# Editing a nanobody against methenyltetrahydrofolate cyclohydrolase

The target is methenyltetrahydrofolate cyclohydrolase from Alistipes sp., possibly a single domain of it.

Target sequence: MPKSTDAEKVLRTEAIQAATQYATEVPLRTMRVAYSAFDLLEAMAKDGNPNSLSDAGVGALAIRSAVYGAYMNVLINSADLKDLILAGNLTAEAQAIFEKTKEREISITDSIFKILKSRR

Starting nanobody, numbered sequentially like the target: QVQLQESGGGLVQPGGSLRLSCAASGLISEFYTMSWYRQAPGKERELVATTNSVSGSTQYADSVKGRFTISRDNAKNTVSLQMNSLKPEDTAVYYCNLKEKGYPDDDNYWGQGTQVTVSS

Modelled complex:
Amino acid sequence: MPKSTDAEKVLRTEAIQAATQYATEVPLRTMRVAYSAFDLLEAMAKDGNPNSLSDAGVGALAIRSAVYGAYMNVLINSADLKDLILAGNLTAEAQAIFEKTKEREISITDSIFKILKSRR
Amino acid sequence: QVQLQESGGGLVQPGGSLRLSCAASGLISEFYTMSWYRQAPGKERELVATTNSVSGSTQYADSVKGRFTISRDNAKNTVSLQMNSLKPEDTAVYYCNLKEKGYPDDDNYWGQGTQVTVSS
Repeated sequence: MPKSTDAEKVLRTEAIQAATQYATEVPLRTMRVAYSAFDLLEAMAKDGNPNSLSDAGVGALAIRSAVYGAYMNVLINSADLKDLILAGNLTAEAQAIFEKTKEREISITDSIFKILKSRR
Repeated sequence: QVQLQESGGGLVQPGGSLRLSCAASGLISEFYTMSWYRQAPGKERELVATTNSVSGSTQYADSVKGRFTISRDNAKNTVSLQMNSLKPEDTAVYYCNLKEKGYPDDDNYWGQGTQVTVSS
């Protein structure tokens, strides 16, 4: 086989892998940014204002939705990575954010519902 | 601005141990990696060990696997490198690195380095 044809296949494979890594890292960055907003929502929930409580609750659900959708994209794209150590590192971070998001959303919304149900 | 302060370098005999420490201040994000790099005279800087702030995943250079252990303090602002079974080839300046995950880009910070010398 021509030497330039083999070199072209290697370069193309490397370019695809670099693009796949980038495509995995973009949604992971989305997970980090969305997760960081929980601190604001917890502060809003502590304010005690009824409008702040409902905004915090809706916000917590929106963060969970954004993180879950981005996590699916991390899993989809990382499955095409040949570097299994890189894929494992990316998915381990994503999974940790995913689990923390679930816990924080439930904590916020449970506390809000307790407050709202006790307002009789 | 993140600032990194390394400590723990020195002179040790072959087979000996050292523990390096790196303290970070000024962190804004909970999403970061902390790493140790080393640079021997006339050589390029190389990654030695790295850890992720969220997942806790670790990665080591092949040349140090089983001898070096990276760990994070429970306070999460300090990383240590336990170096056992030291060899003359481990002689280098060791640099602490922190890559803070941000938007739109990550920020990369370096310590000033600490000398490790393994000599009989």

All structures and outcomes here come from computer prediction, and none has been confirmed by experiment.

## 1. D106W

Problem: What does D106W, in CDR3, do to the starting design, our first parent?

Solution: It is predicted to diminish binding sharply. The binder's Asp106 forms a salt bridge with target Arg29, and with tryptophan there, no reliable pose emerges. A bulky, neutral ring probably cannot stand in for that charge pair.

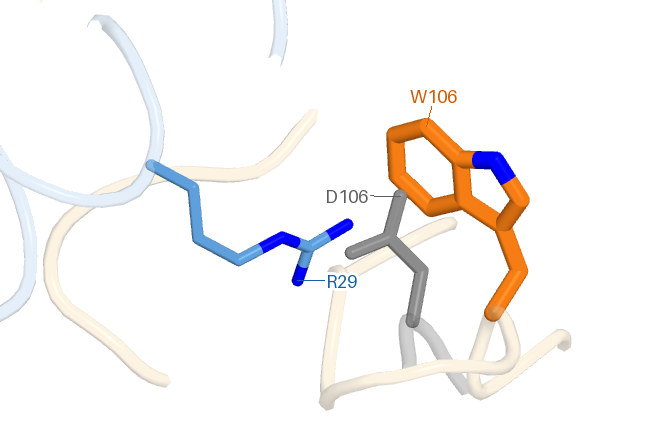
D106W on the parent's pose near target Arg29, with the old side chain gray, the new one orange and target residues blue. Each close-up shows one of several predicted models, with close polar atoms joined by dashes; some don't hold up in repeat predictions, and the text doesn't count them.

## 2. F31E

Problem: How does the nanobody fare with F31E in CDR1?

Solution: Predicted binding diminishes greatly. The parent's Phe31 rests against target Arg32, Tyr35 and Ile97, while the variant cannot be placed with confidence. Glutamate could in principle pair with arginine, but this patch seems to need a nonpolar ring.

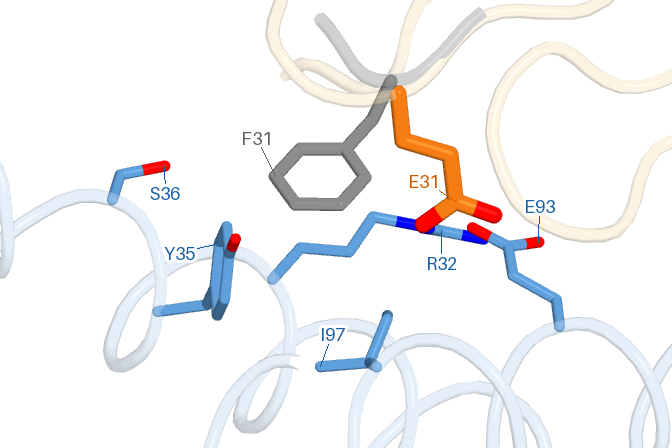
F31E on the parent's pose, with target Arg32, Tyr35 and Ile97.

## 3. F31Y

Problem: What happens with F31Y, another edit at that position?

Solution: This too is predicted to diminish binding severely, and the pose is uncertain. Tyrosine adds only a hydroxyl, so the space among target Arg32, Tyr35 and Ile97 may be too tight or too poorly hydrated for a polar tip.

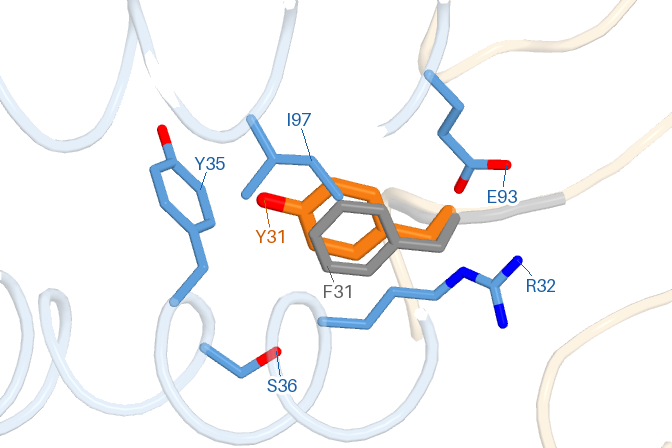
F31Y on the parent's pose, among target Arg32, Tyr35 and Ile97.

## 4. G56D, K101Y and Y103F

Problem: What comes of combining G56D in CDR2 with K101Y and Y103F in CDR3?

Solution: The combination is predicted to boost binding and becomes the parent. The binder's Lys101 held a positive charge close to target Arg32, whereas Tyr101 lies against it without that repulsion. Phe103 only grazes target Arg29, where Tyr103 packed, and position 56 has no lasting contact before or after.

Elsewhere, binder Leu47, Thr50 and Val54 gain packing on target Ile85, Asn89 and Glu93, respectively. Binder Glu30 eases off target Tyr35, and Val54 leaves target Lys100. Relief of repulsion is a plausible cause, but no edit can be credited alone.

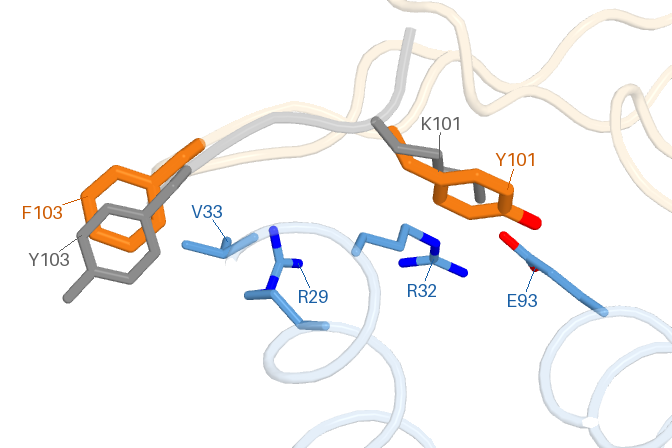
K101Y and Y103F, with target Arg29, Arg32 and Val33.

## 5. S55E

Problem: How does the new parent respond to S55E in CDR2?

Solution: The edit is expected to diminish binding greatly. The binder's small Ser55 sits against target Ala92, and glutamate leaves no dependable pose. The longer side chain may crowd the helix, and its charge may be repelled by target Glu93.

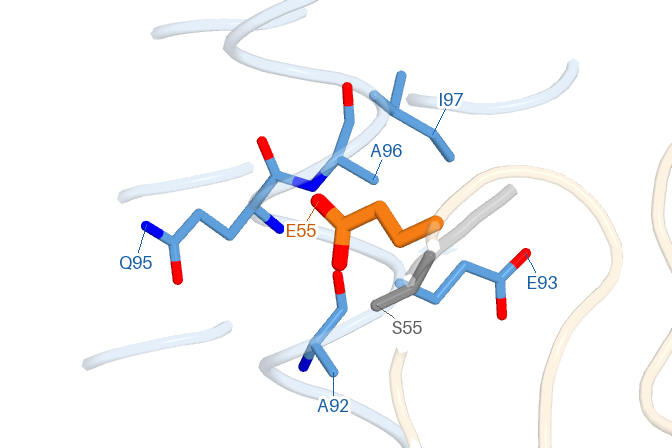
S55E on the parent's pose, beside target Ala92, Glu93 and Ala96.

## 6. E30A, F31T and Q59E

Problem: What follows from E30A and F31T in CDR1, together with Q59E in CDR2?

Solution: Predicted binding diminishes steeply, with no trustworthy pose. The parent's Glu30 only brushes target Tyr35, but Phe31 anchors CDR1 and Gln59 lies along target Ile85, Gly88 and Asn89. Given the earlier edits at 31, losing the ring is a likely contributor.

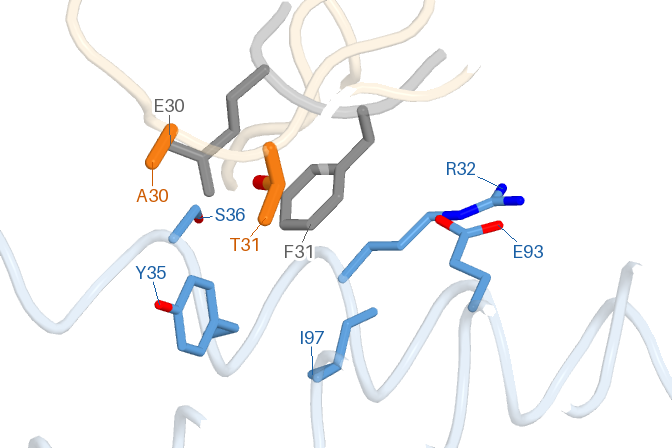
F31T and E30A, with target Arg32, Tyr35 and Ile97.

## 7. S55D, Q59R and P104L

Problem: What is the effect of S55D and Q59R in CDR2 plus P104L in CDR3?

Solution: They are predicted to diminish binding by a wide margin, and the placement is unreliable. The parent's Pro104 hardly reaches target Arg29. Suspicion falls more on the new charges at 55 and 59, where neutral side chains meet target Ala92 and Ile85, though the effects cannot be separated.

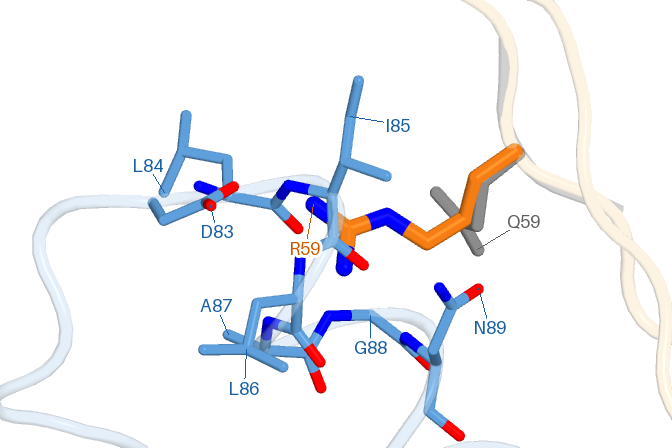
Q59R on the parent's pose, near target Ile85, Gly88 and Asn89.

## 8. F31Y, S55Y and G102D

Problem: How do F31Y, S55Y and G102D, one in each CDR, work together?

Solution: Binding is predicted to diminish drastically, without a settled pose. F31Y already did this alone, and tyrosine at 55 may be too large beside target Ala92. That leaves little to learn about binder position 102, whose glycine hydrogen-bonds to target Arg29 through the backbone.

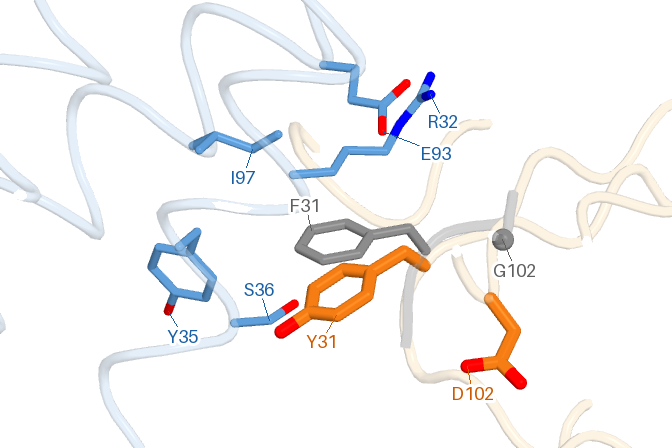
F31Y and G102D on the parent's pose, with target Arg32, Tyr35 and Ile97.

## 9. Y101E

Problem: What does Y101E do in CDR3?

Solution: It is predicted to diminish binding strongly. The binder's Glu101 still lies against target Arg32 but forms no salt bridge. Binder Glu30 regains target Tyr35 and Asn52 hydrogen-bonds to target Glu93, yet Leu47, Thr50 and Gln59 lose target Ile85, Asn89 and Gly88, respectively. The broad tyrosine ring apparently supports the interface better than an opposite charge.

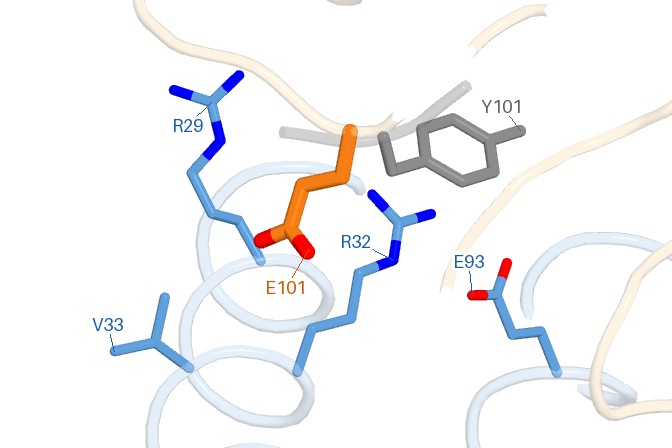
Y101E, with target Arg29 and Arg32.

## 10. N52I and Y101R

Problem: What results from pairing N52I in CDR2 with Y101R in CDR3?

Solution: The pair greatly diminishes predicted binding and gives no convincing pose. Isoleucine replaces the binder's polar Asn52 beside target Glu93, while arginine restores a positive charge next to target Arg32. Either mismatch could be responsible.

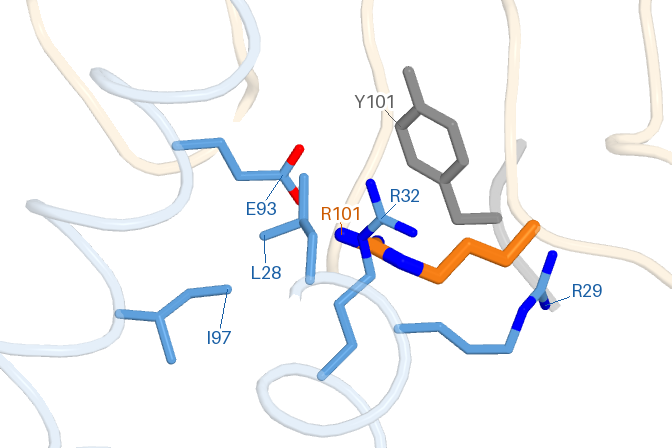
Y101R on the parent's pose, near target Arg29 and Arg32.

## 11. G102D and P104I

Problem: How does the parent fare with G102D and P104I, both in CDR3?

Solution: These edits are predicted to boost binding, and both carry forward. The binder's Asp102 keeps the backbone hydrogen bond to target Arg29, and Ile104 touches that arginine as lightly as proline did. The gain appears between them, where binder Phe103 now settles on target Val33 and Ser36. The loop may have adjusted to present its ring better.

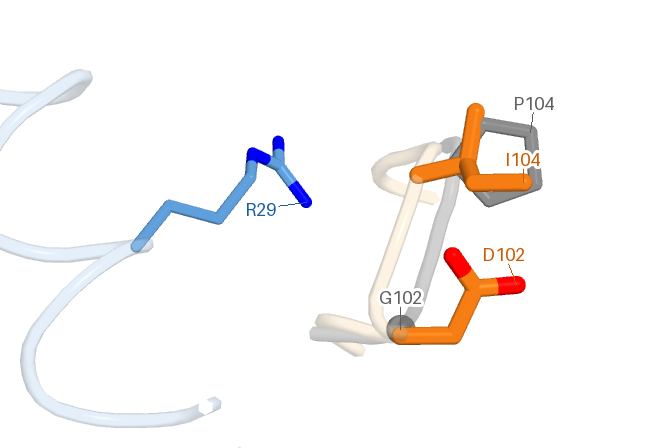
G102D and P104I, with target Arg29.

## 12. S57R, Y101G and F103S

Problem: What happens when S57R in CDR2 joins Y101G and F103S in CDR3?

Solution: Predicted binding diminishes heavily. The nanobody takes a different pose, in which Arg57, whose predecessor skimmed target Ala92, meets target Leu11 and forms a salt bridge with Glu14. Binder Gly101 and Ser103 merely graze the region around target Arg12. Removing the rings that covered target Arg32, Val33 and Ser36 probably helps dislodge it.

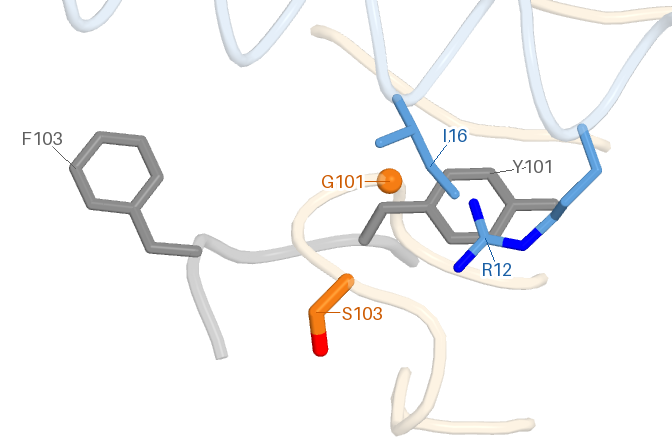
Y101G and F103S near target Arg12 and Ile16, with the parent laid onto the variant's pose.

## 13. F31Y, S55G and S57F

Problem: What do F31Y in CDR1 and S55G and S57F in CDR2 do together?

Solution: A large drop in binding is predicted, and the pose is doubtful. Glycine removes the binder side chain resting on target Ala92, and phenylalanine adds bulk nearby. Since F31Y was damaging alone, neither CDR2 edit can be judged here.

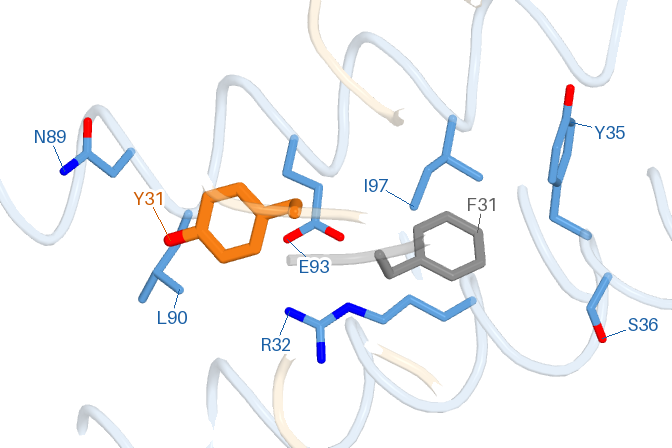
F31Y, with target Arg32, Tyr35 and Ile97.

## 14. S55I, Q59T and D106A

Problem: How do S55I and Q59T in CDR2 combine with D106A in CDR3?

Solution: They are expected to diminish binding severely, and no firm pose is found. Alanine cannot keep the salt bridge to target Arg29, branched isoleucine may crowd target Ala92, and threonine may be too short to span target Ile85 to Asn89. Their shares of the loss are unknown.

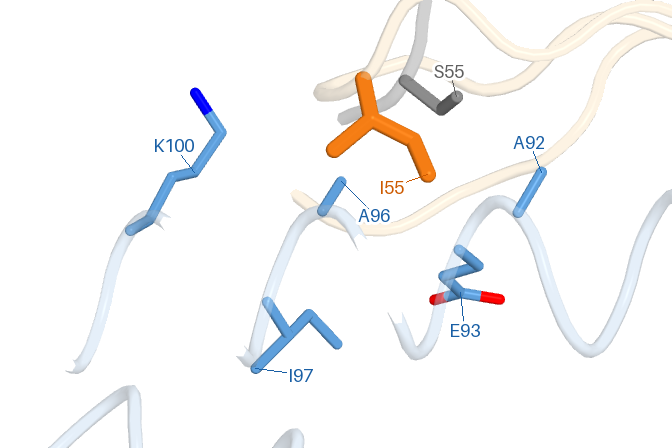
S55I on the parent's pose, beside target Ala92, Glu93 and Ala96.

## 15. D102G

Problem: What does D102G, a return to the starting residue, do to CDR3?

Solution: Predicted binding is essentially unchanged, so the parent keeps Asp102. The backbone hydrogen bond to target Arg29 survives with glycine, and binder Ile104 adds one of its own. The aspartate side chain thus looks dispensable, which points to P104I as the source of the boost in variant 11.

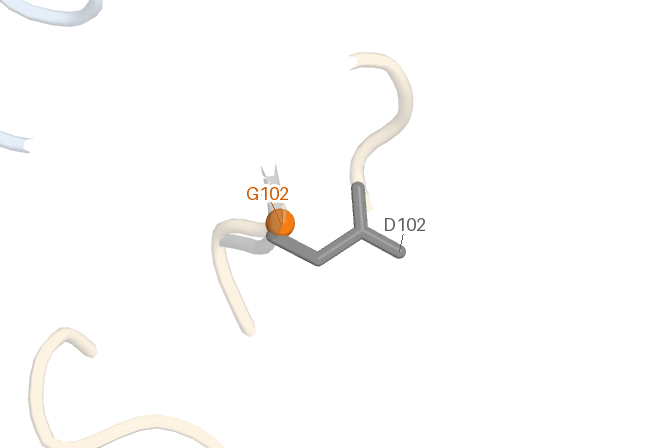
D102G, with no target residue close enough to be drawn.

## 16. N52H, S55W and D102E

Problem: What comes of N52H and S55W in CDR2 with D102E in CDR3?

Solution: The set is predicted to diminish binding greatly, leaving the pose unresolved. The parent's Asn52 hydrogen-bonds to target Asn89 and lies against Glu93, a fit histidine may not reproduce. Tryptophan probably crowds target Ala92. Binder position 102 acts through its backbone and is a less likely cause.

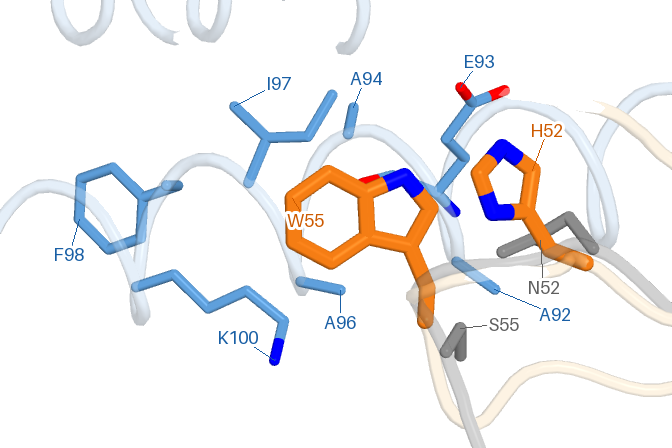
S55W and N52H on the parent's pose, with target Ala92, Glu93 and Ala96.

## 17. T50E, V54A and Y101D

Problem: What is the effect of T50E and V54A in CDR2 alongside Y101D in CDR3?

Solution: Binding is predicted to diminish sharply. The binder's Asp101 forms salt bridges with target Arg29 and Arg32, but the pose shifts. Binder Glu30 picks up target Tyr35 and Lys100, and Phe31 trades target Arg32 for Lys100.

Meanwhile, binder positions 50 and 52 lose their hold on target Asn89, Leu47 leaves target Ile85, and Ala54 keeps target Glu93 but not Ala96. The new charge pairs apparently cannot repay the lost fit.

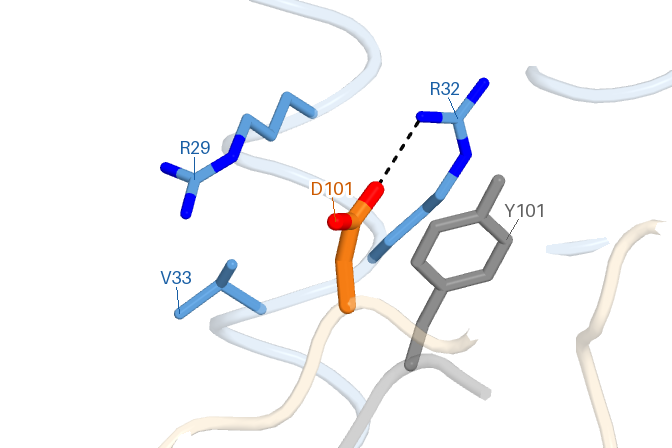
Y101D near target Arg29 and Arg32, with the parent laid onto the variant's pose.

## 18. T58A

Problem: How does the nanobody respond to T58A in CDR2?

Solution: The edit is predicted to boost binding, making this the parent. Neither threonine nor alanine at 58 touches the target consistently, but binder Thr33 gains a hydrogen bond to target Asn89. The effect is presumably indirect, and the contacts do not show how it arises.

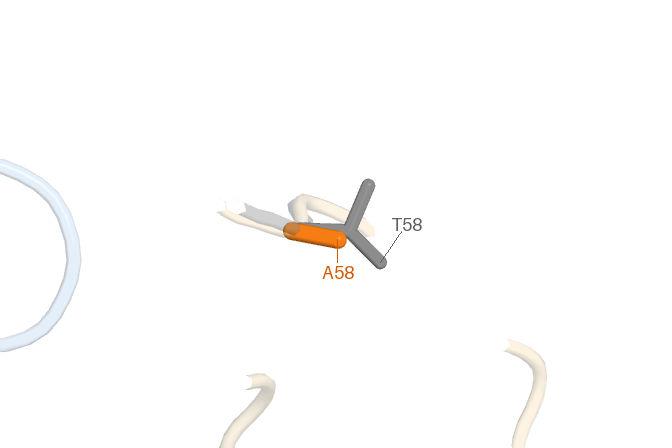
T58A, with no target residue near enough to be drawn.

## 19. S55N

Problem: What does S55N do in CDR2?

Solution: It greatly diminishes predicted binding. The binder's Asn55 hydrogen-bonds to the backbone of target Ala92 and reaches Ala96. However, binder Thr33 loses its bond to target Asn89, and Asn52 loses its bond to that residue's backbone. Even modest extra bulk seems to disturb the neighboring network.

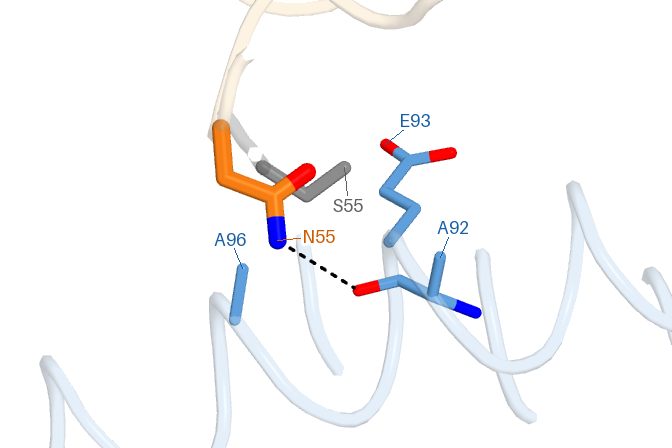
S55N, with target Ala92, Glu93 and Ala96.

## What this target wants from a binder

The best design is variant 18, which carries G56D, T58A, K101Y, G102D, Y103F and P104I. It has a confidently modelled interface and is predicted to bind far better than the start.

Final sequence: QVQLQESGGGLVQPGGSLRLSCAASGLISEFYTMSWYRQAPGKERELVATTNSVSDSAQYADSVKGRFTISRDNAKNTVSLQMNSLKPEDTAVYYCNLKEYDFIDDDNYWGQGTQVTVSS

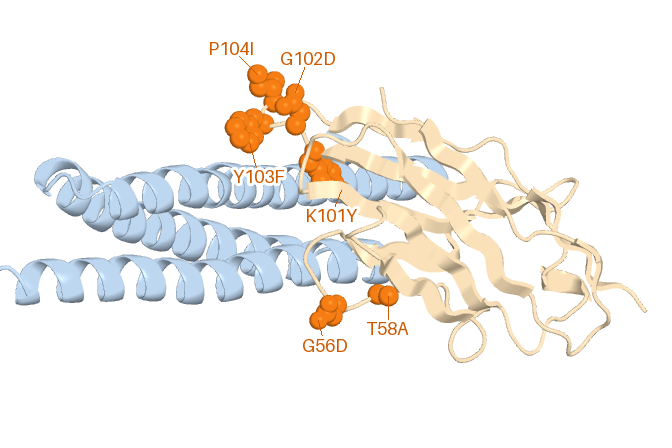
The final complex, with the target pale blue, the binder pale orange and side chains that differ from the start as orange spheres.

On the target helix bearing Arg29 to Ser36, the predictions favor aromatic rings and one well-placed acid. Binder Phe31 fits among target Arg32, Tyr35 and Ile97, Tyr101 covers target Arg32, and Phe103 rests on target Val33 and Ser36. Target Arg29 takes a salt bridge from binder Asp106 and hydrogen bonds from the CDR3 backbone. Isoleucine is favored over proline at binder position 104, while 102 accepts glycine or aspartate.

Along target Ile85 to Ala96, the predictions favor neutral, mostly compact side chains. Binder Thr33, Thr50, Asn52 and Gln59 surround target Asn89, framework Leu47 meets target Ile85, and Val54 and Ser55 lie against the turn holding target Ala92, Glu93 and Ala96. Alanine at binder position 58 seems to help indirectly.

The predictions disfavor replacing the binder's Phe31, even with tyrosine, enlarging Ser55, putting a charge at 101 or giving up Asp106. They also warn against adding a salt bridge or hydrogen bond at the expense of the fit around target Ile85 and Asn89.